Side-chain substitutions in a minibinder against PilZ

The target was the pilus assembly protein PilZ from Gammaproteobacteria. Its binding site combined a largely hydrophobic strand surface with the surrounding loops.

Target sequence: MSELRKSQRTMLKCRMRVTHTEIGQIEVKSRDISDGGIFLMTDEFELPPIGSILEGQVQGMMDDAPIIKMEIVRVEADGVGLRFILDDKDSD

Starting binder, a 73-residue helical miniprotein: SLEEIEELLNEAAKKAKYLYKDKGRSSDTAIFYINVVASSLYEAYKDSEEAQELIEESFEKFLEYLKELEKQQ

Structure prediction before any mutation:
Amino acid sequence: MSELRKSQRTMLKCRMRVTHTEIGQIEVKSRDISDGGIFLMTDEFELPPIGSILEGQVQGMMDDAPIIKMEIVRVEADGVGLRFILDDKDSD
Amino acid sequence: SLEEIEELLNEAAKKAKYLYKDKGRSSDTAIFYINVVASSLYEAYKDSEEAQELIEESFEKFLEYLKELEKQQ
Repeated sequence: MSELRKSQRTMLKCRMRVTHTEIGQIEVKSRDISDGGIFLMTDEFELPPIGSILEGQVQGMMDDAPIIKMEIVRVEADGVGLRFILDDKDSD
Repeated sequence: SLEEIEELLNEAAKKAKYLYKDKGRSSDTAIFYINVVASSLYEAYKDSEEAQELIEESFEKFLEYLKELEKQQ
């Protein structure tokens, strides 16, 4: 039985530009988000393995939206779960 | 509904503020978090200009709020 956060929110589909040297730049949609991570639906794309670092940027509302580094920590049939790479204020 | 959108964005703003102020995450991370929620609602309500304007206004308000917090540092 899945008890993941997705039961809290019906849908959090936003467009996400994902960049990685092995895949180039692709656009996918999110499924859900938490304090520490995000799940992206990537069933049309081959992604690098668990441990790989991707850059994600939300699309649509903000022209210069922040680019966030994320690590693949889980692979499912329809997508991947990523944890945010933590950046503290002022970078140390 | 517009009321539900406002509630979701207010909750998202509270979490983004928590990430920034209490967890010490960067402003970029805080913005990323609320932007996922706002952009999700924006797409879900793409047939409603009224909803999209509300989402945009709420998001812009949070960005101004965050800039104000940054000045206090």

The second helix of the binder lay across target strand residues M16, I33, I38, V58 and I68, while the third met the target loop bearing M61 and M62. All structures here, and all gains, losses and ties, were computed rather than measured. Each candidate was built from and compared with the best design so far, called the reference. Below, target residues are labelled as such, and all others belong to the binder.

The first candidate combined E4P and K23L in helix 1, where neither original residue touched the target steadily. Following these substitutions, the complex showed improved predicted binding, and both were carried forward. Neither new residue made steady contact, although S40 gained a hydrogen bond to the backbone of target M11. Any benefit was presumably indirect.

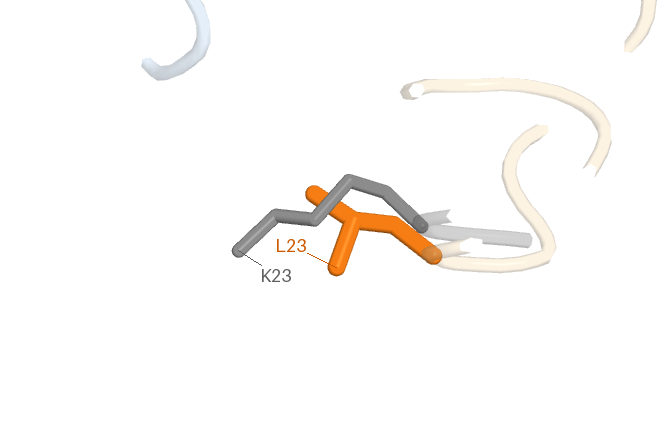
K23L, with no target residue near enough to draw; close-ups show old side chains in gray, new ones in orange and target residues in blue. Only one of the repeated predictions is pictured each time, with dashes for its possible hydrogen bonds; the text counts only contacts that most of the models share.

L8I and S40Y came next. L8, in helix 1, rested on target M11, while S40, in helix 2, hydrogen-bonded to the backbone of target M11 and K13. The predicted effect was unfavorable. I8 lost the contact, and Y40 lay against target L12 and K13 without the hydrogen bonds. A bulky ring may fit poorly so near the target backbone, but L8I could also have been responsible.

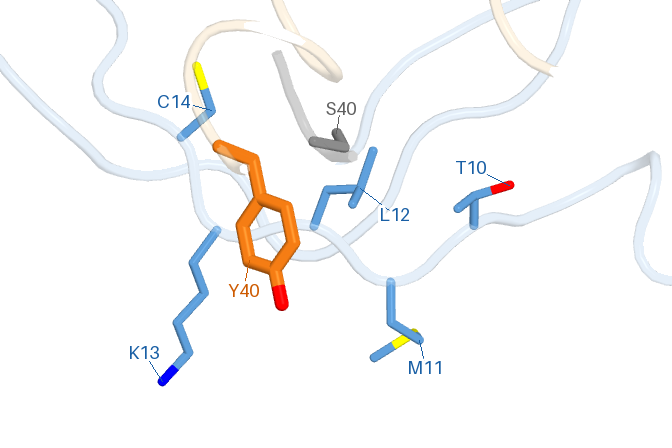
S40Y beside target residues T10 to C14.

L41R changed a helix 2 contact with target M11, and I55L a helix 3 contact with target M61. Computed against the reference, the outcome was negative for binding. R41 found no steady partner and L55 only grazed the methionine, suggesting that hydrophobic packing had weakened at both places.

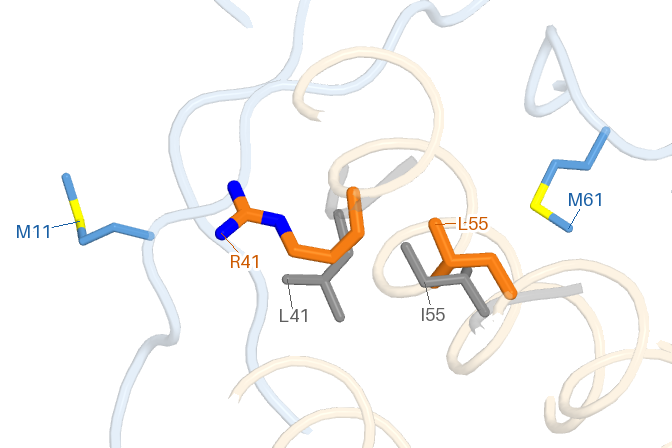
I55L and L41R with target M11 and M61.

Y45L and E56G replaced residues that only brushed the target, Y45 at target L4 and S7, and E56 at target M61. The pair was evaluated, and the prediction was neutral, so the reference stood. L45 made no steady contact and G56 remained marginal. Neither original side chain seemed to contribute much.

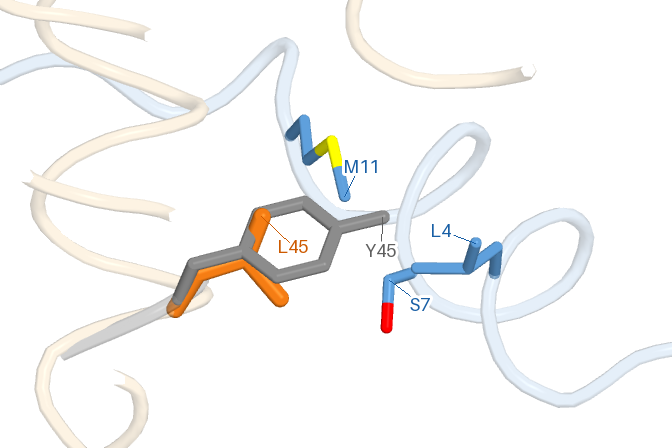
Y45L near target L4, S7 and M11.

D28I and L41F altered helix 2 residues that touched target P66 and M11, respectively. Per the model, they probably lowered affinity by a large margin. I28 still met the proline, F41 shifted to target L12, and S40 lost its bond to target M11. Removing an acidic residue near the helix start or introducing a bulky ring might have been costly, but the contacts did not explain so large a drop.

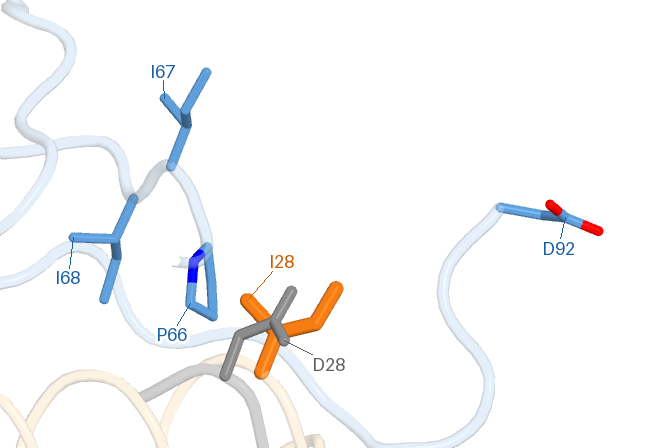
D28I with target P66, I67, I68 and D92.

In the candidate bearing V36L and S40P, the substitutions removed a valine touching target C14 and I33 and the hydrogen-bonding serine. Against the reference, it likely tied on binding and was not kept. L36 reached target I33, V58 and F84, and P40 sat against target L12 and C14, while F32 lost target I33 and I38. Gains may have offset losses, and the serine hydroxyl appeared dispensable.

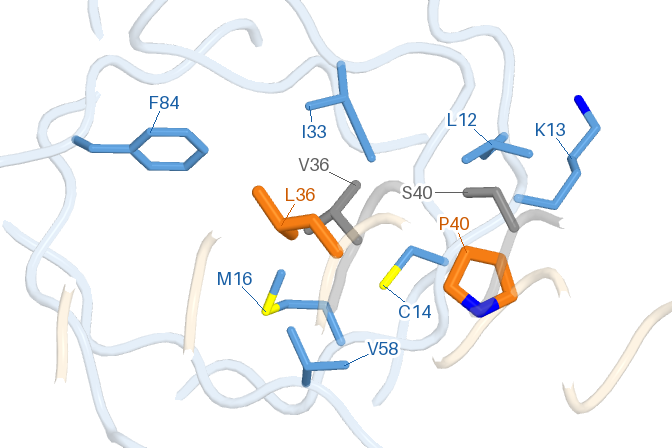
V36L and S40P among target L12, C14, I33, V58 and F84.

L8I was then paired with I31L, at a helix 2 position touching target M62 and P66. Following these substitutions, the modelled complex showed impaired binding. L31 kept both partners, whereas I8 again lost the contact that leucine had made with target M11. The recurrence cast suspicion on L8I, although it was never tested alone.

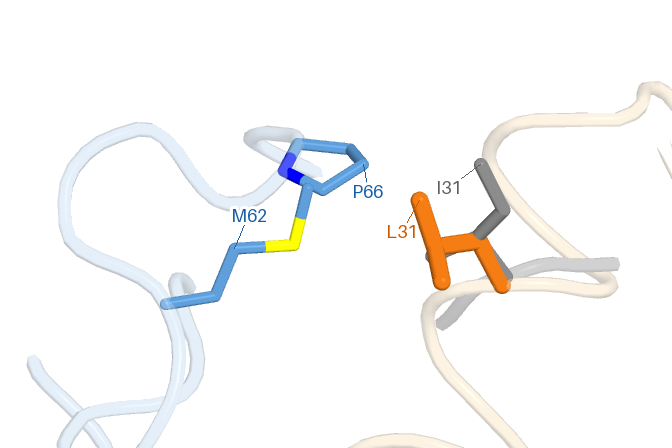
I31L against target M62 and P66.

V37A and Y45M concerned light contacts, V37 with target M11 and Y45 with target L4 and S7. No effect on binding was predicted, and the reference was retained. A37 grazed target L12, and M45 had no steady partner. The bond from S40 to target M11 disappeared here too, so its loss alone seemed a poor explanation for the earlier declines.

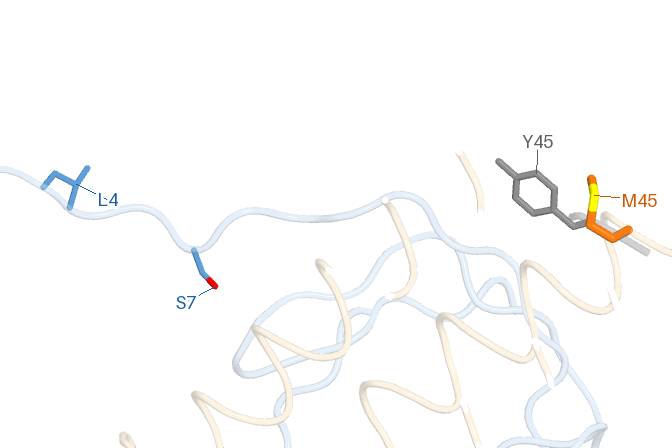
Y45M near target L4 and S7.

L19K was combined with F32Y. L19, in helix 1, leaned on target D35, and F32, in helix 2, occupied a pocket formed by target M16, I33, I38, V58, I68, M70 and F84. The computed outcome was strongly negative for binding. K19 added a hydrogen bond to the backbone of target D35, but Y32 lacked the contacts with target I33, I38 and M70. Burying a hydroxyl among nonpolar side chains was a plausible cost, though the lysine may have contributed.

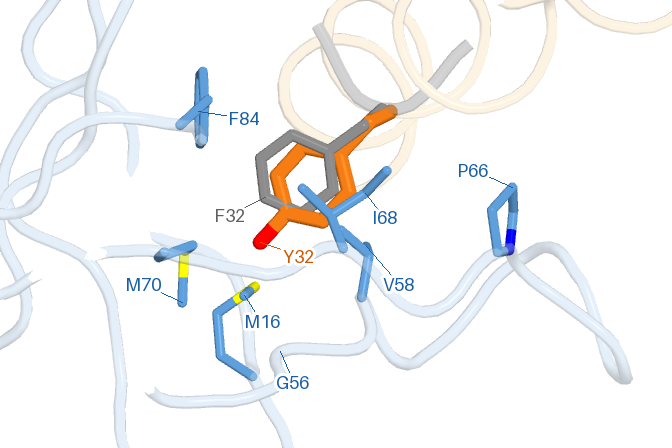
F32Y among target M16, V58, I68, M70 and F84.

D28L and F32G replaced the aspartate beside target P66 and the phenylalanine in the pocket. On evaluation, the prediction was strongly unfavorable. The binder could not be placed reliably, so no new contacts could be assigned. Glycine would leave the pocket empty and could destabilize the helix, although a hydrophobic residue at position 28 had also featured in an earlier large decline.

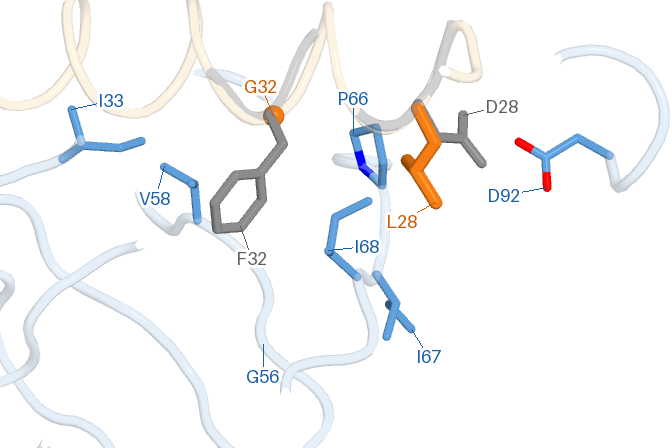
F32G and D28L laid onto the earlier design's pose, near target I33, V58, P66 and I68.

V36T and Y45H introduced polar side chains at the valine touching target C14 and I33 and the tyrosine skimming target L4 and S7. Per the model, they probably did not alter affinity, and neither was adopted. T36 kept the valine's partners and added target L12, perhaps because the two residues share a branched shape. H45 made no steady contact.

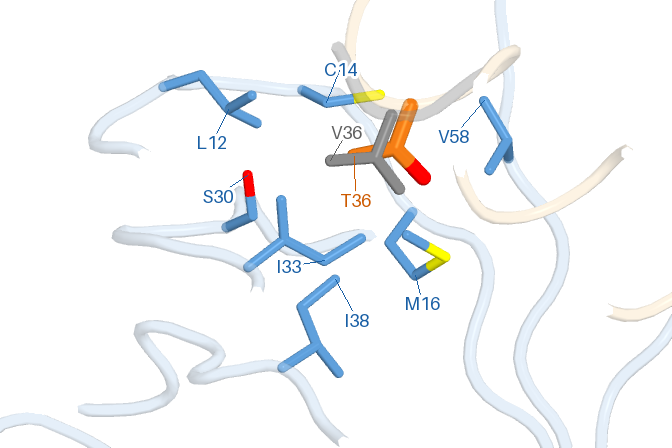
V36T with target L12, C14 and I33.

D28E and E56M changed the contact with target P66 and the slight one with target M61. This candidate likely tied with the reference on predicted binding and was set aside. E28 retained the proline contact, and M56 settled against the methionine without evident benefit. Tolerance of glutamate was consistent with a preference for an acidic residue at position 28.

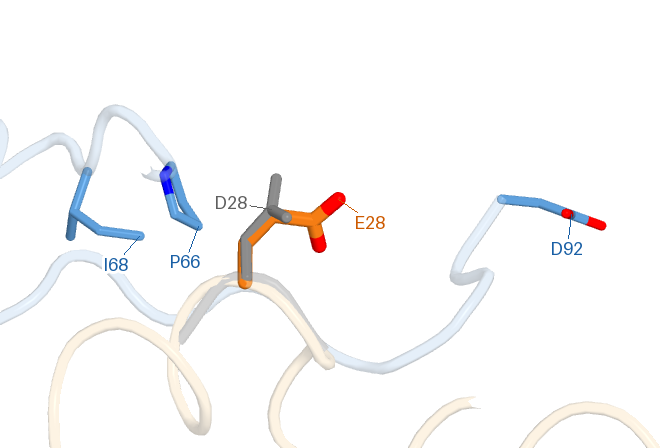
D28E near target P66, I68 and D92.

N35L and S39A removed polar helix 2 side chains lying against target V58 and M61, respectively. Following them, predicted binding was essentially unchanged, and the reference stayed. Both contacts persisted, and L35 reached target M62 as I31 lost it. The added hydrophobic surface may simply have exchanged one contact for another.

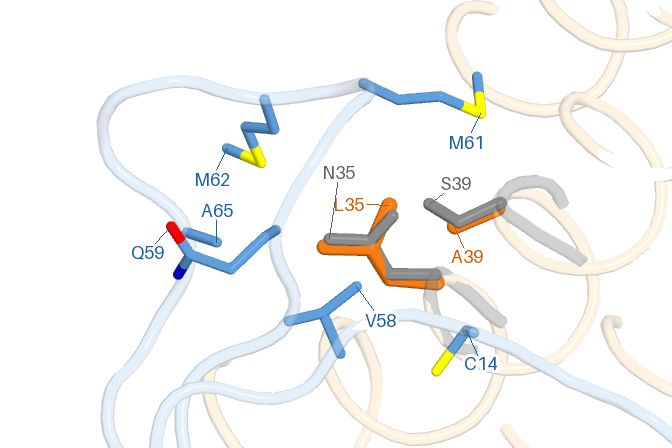
N35L and S39A beside target V58, M61 and M62.

R25Y was introduced with S40G. R25, in the loop before helix 2, only skirted target residues L86 to K89, while S40 bonded to the backbone of target M11 and K13. The predicted effect was favorable, and this candidate became the reference. Y25 lay against target F84, I85 and L86, and G40 touched the target only lightly. T29 and Y33 also gained target F84, and S39 formed a hydrogen bond to the backbone of target M61. The ring probably suited this hydrophobic patch, and glycine may have let the helix settle differently, but their contributions were not separated.

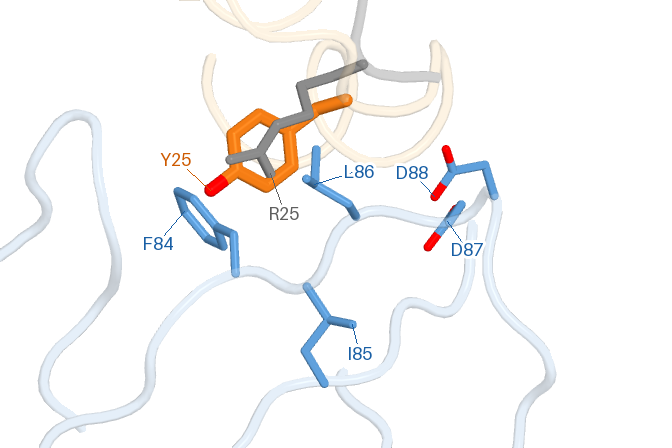
R25Y alongside target residues F84 to D88.

Y18F, at a helix 1 residue grazing target D35, was paired with F32Y in the pocket. Computed against the new reference, the outcome was negative for binding. F18 made no steady contact, and S39 lost its bond to target M61. Y32 kept all the phenylalanine's partners, so any penalty there probably came from burying the hydroxyl.

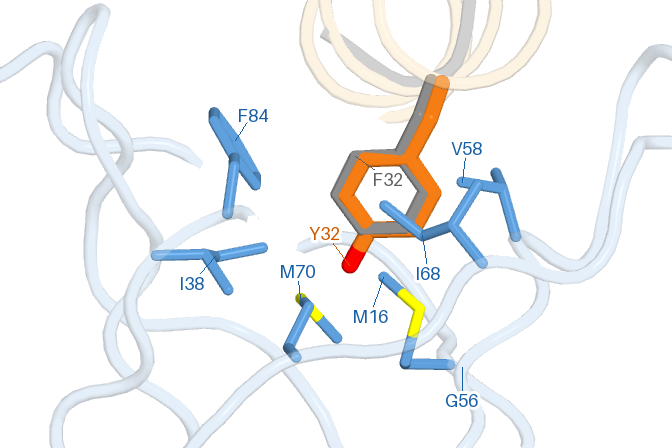
F32Y surrounded by target M16, I38, V58, I68, M70 and F84.

Another candidate joined F32Y at the pocket with Y33F, whose original tyrosine touched target I33, S34 and F84. Its effect on binding was evaluated, and the prediction was unfavorable. Both rings kept their partners and F33 added target D35, but S39 again lost its hydrogen bond. Every candidate containing F32Y had fared worse, which implicated the hydroxyl without isolating it.

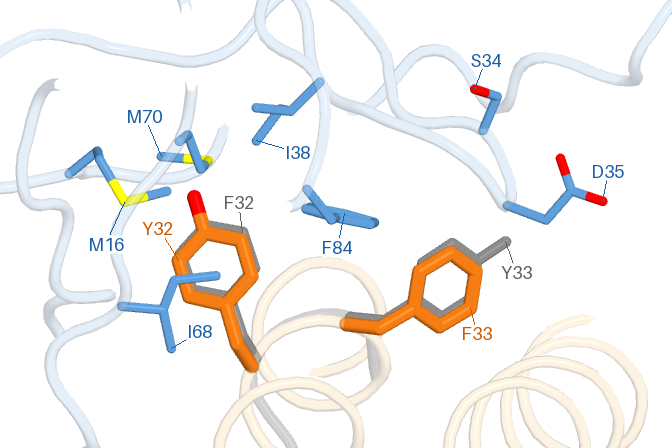
F32Y and Y33F with target M16, S34, D35, I38 and F84.

The best design overall carried E4P, K23L, R25Y and S40G. It was predicted to bind far better than the starting binder, with a confidently modelled interface.

Final sequence: SLEPIEELLNEAAKKAKYLYKDLGYSSDTAIFYINVVASGLYEAYKDSEEAQELIEESFEKFLEYLKELEKQQ

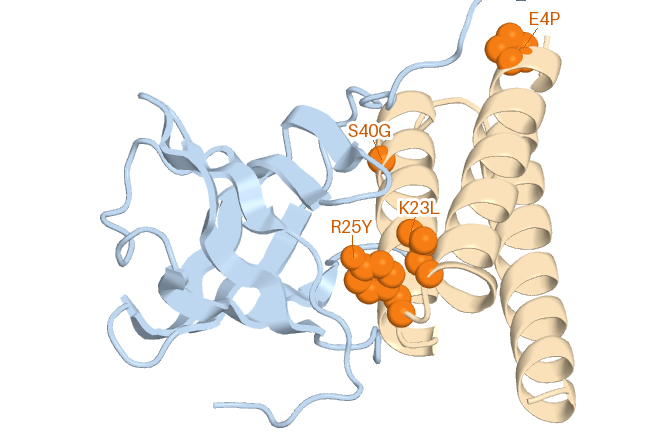
The final complex, with the target in pale blue, the binder in pale orange and side chains differing from the start as orange spheres.

Taken together, the predictions favored an interface built on helix 2, with phenylalanine at position 32 filling the target's nonpolar pocket. Around it, they favored tyrosine at 25 against target F84 to L86, together with glycine at 40, and retained Y33 beside target I33 and F84. Position 36 accepted valine, leucine or threonine, and position 28 was best left acidic. I31, Y42, I55 and F59 supplied hydrophobic surface for the target's M61 and M62 loop, whose backbone also bonded to S39.

The predictions argued against tyrosine or glycine at 32, aliphatic residues at 28, a large ring at 40, and replacing the leucines at 8 and 41, although each inference rested on paired substitutions. Changes at 35, 37, 39, 45 and 56 brought no predicted gain, even where they added hydrophobic contact.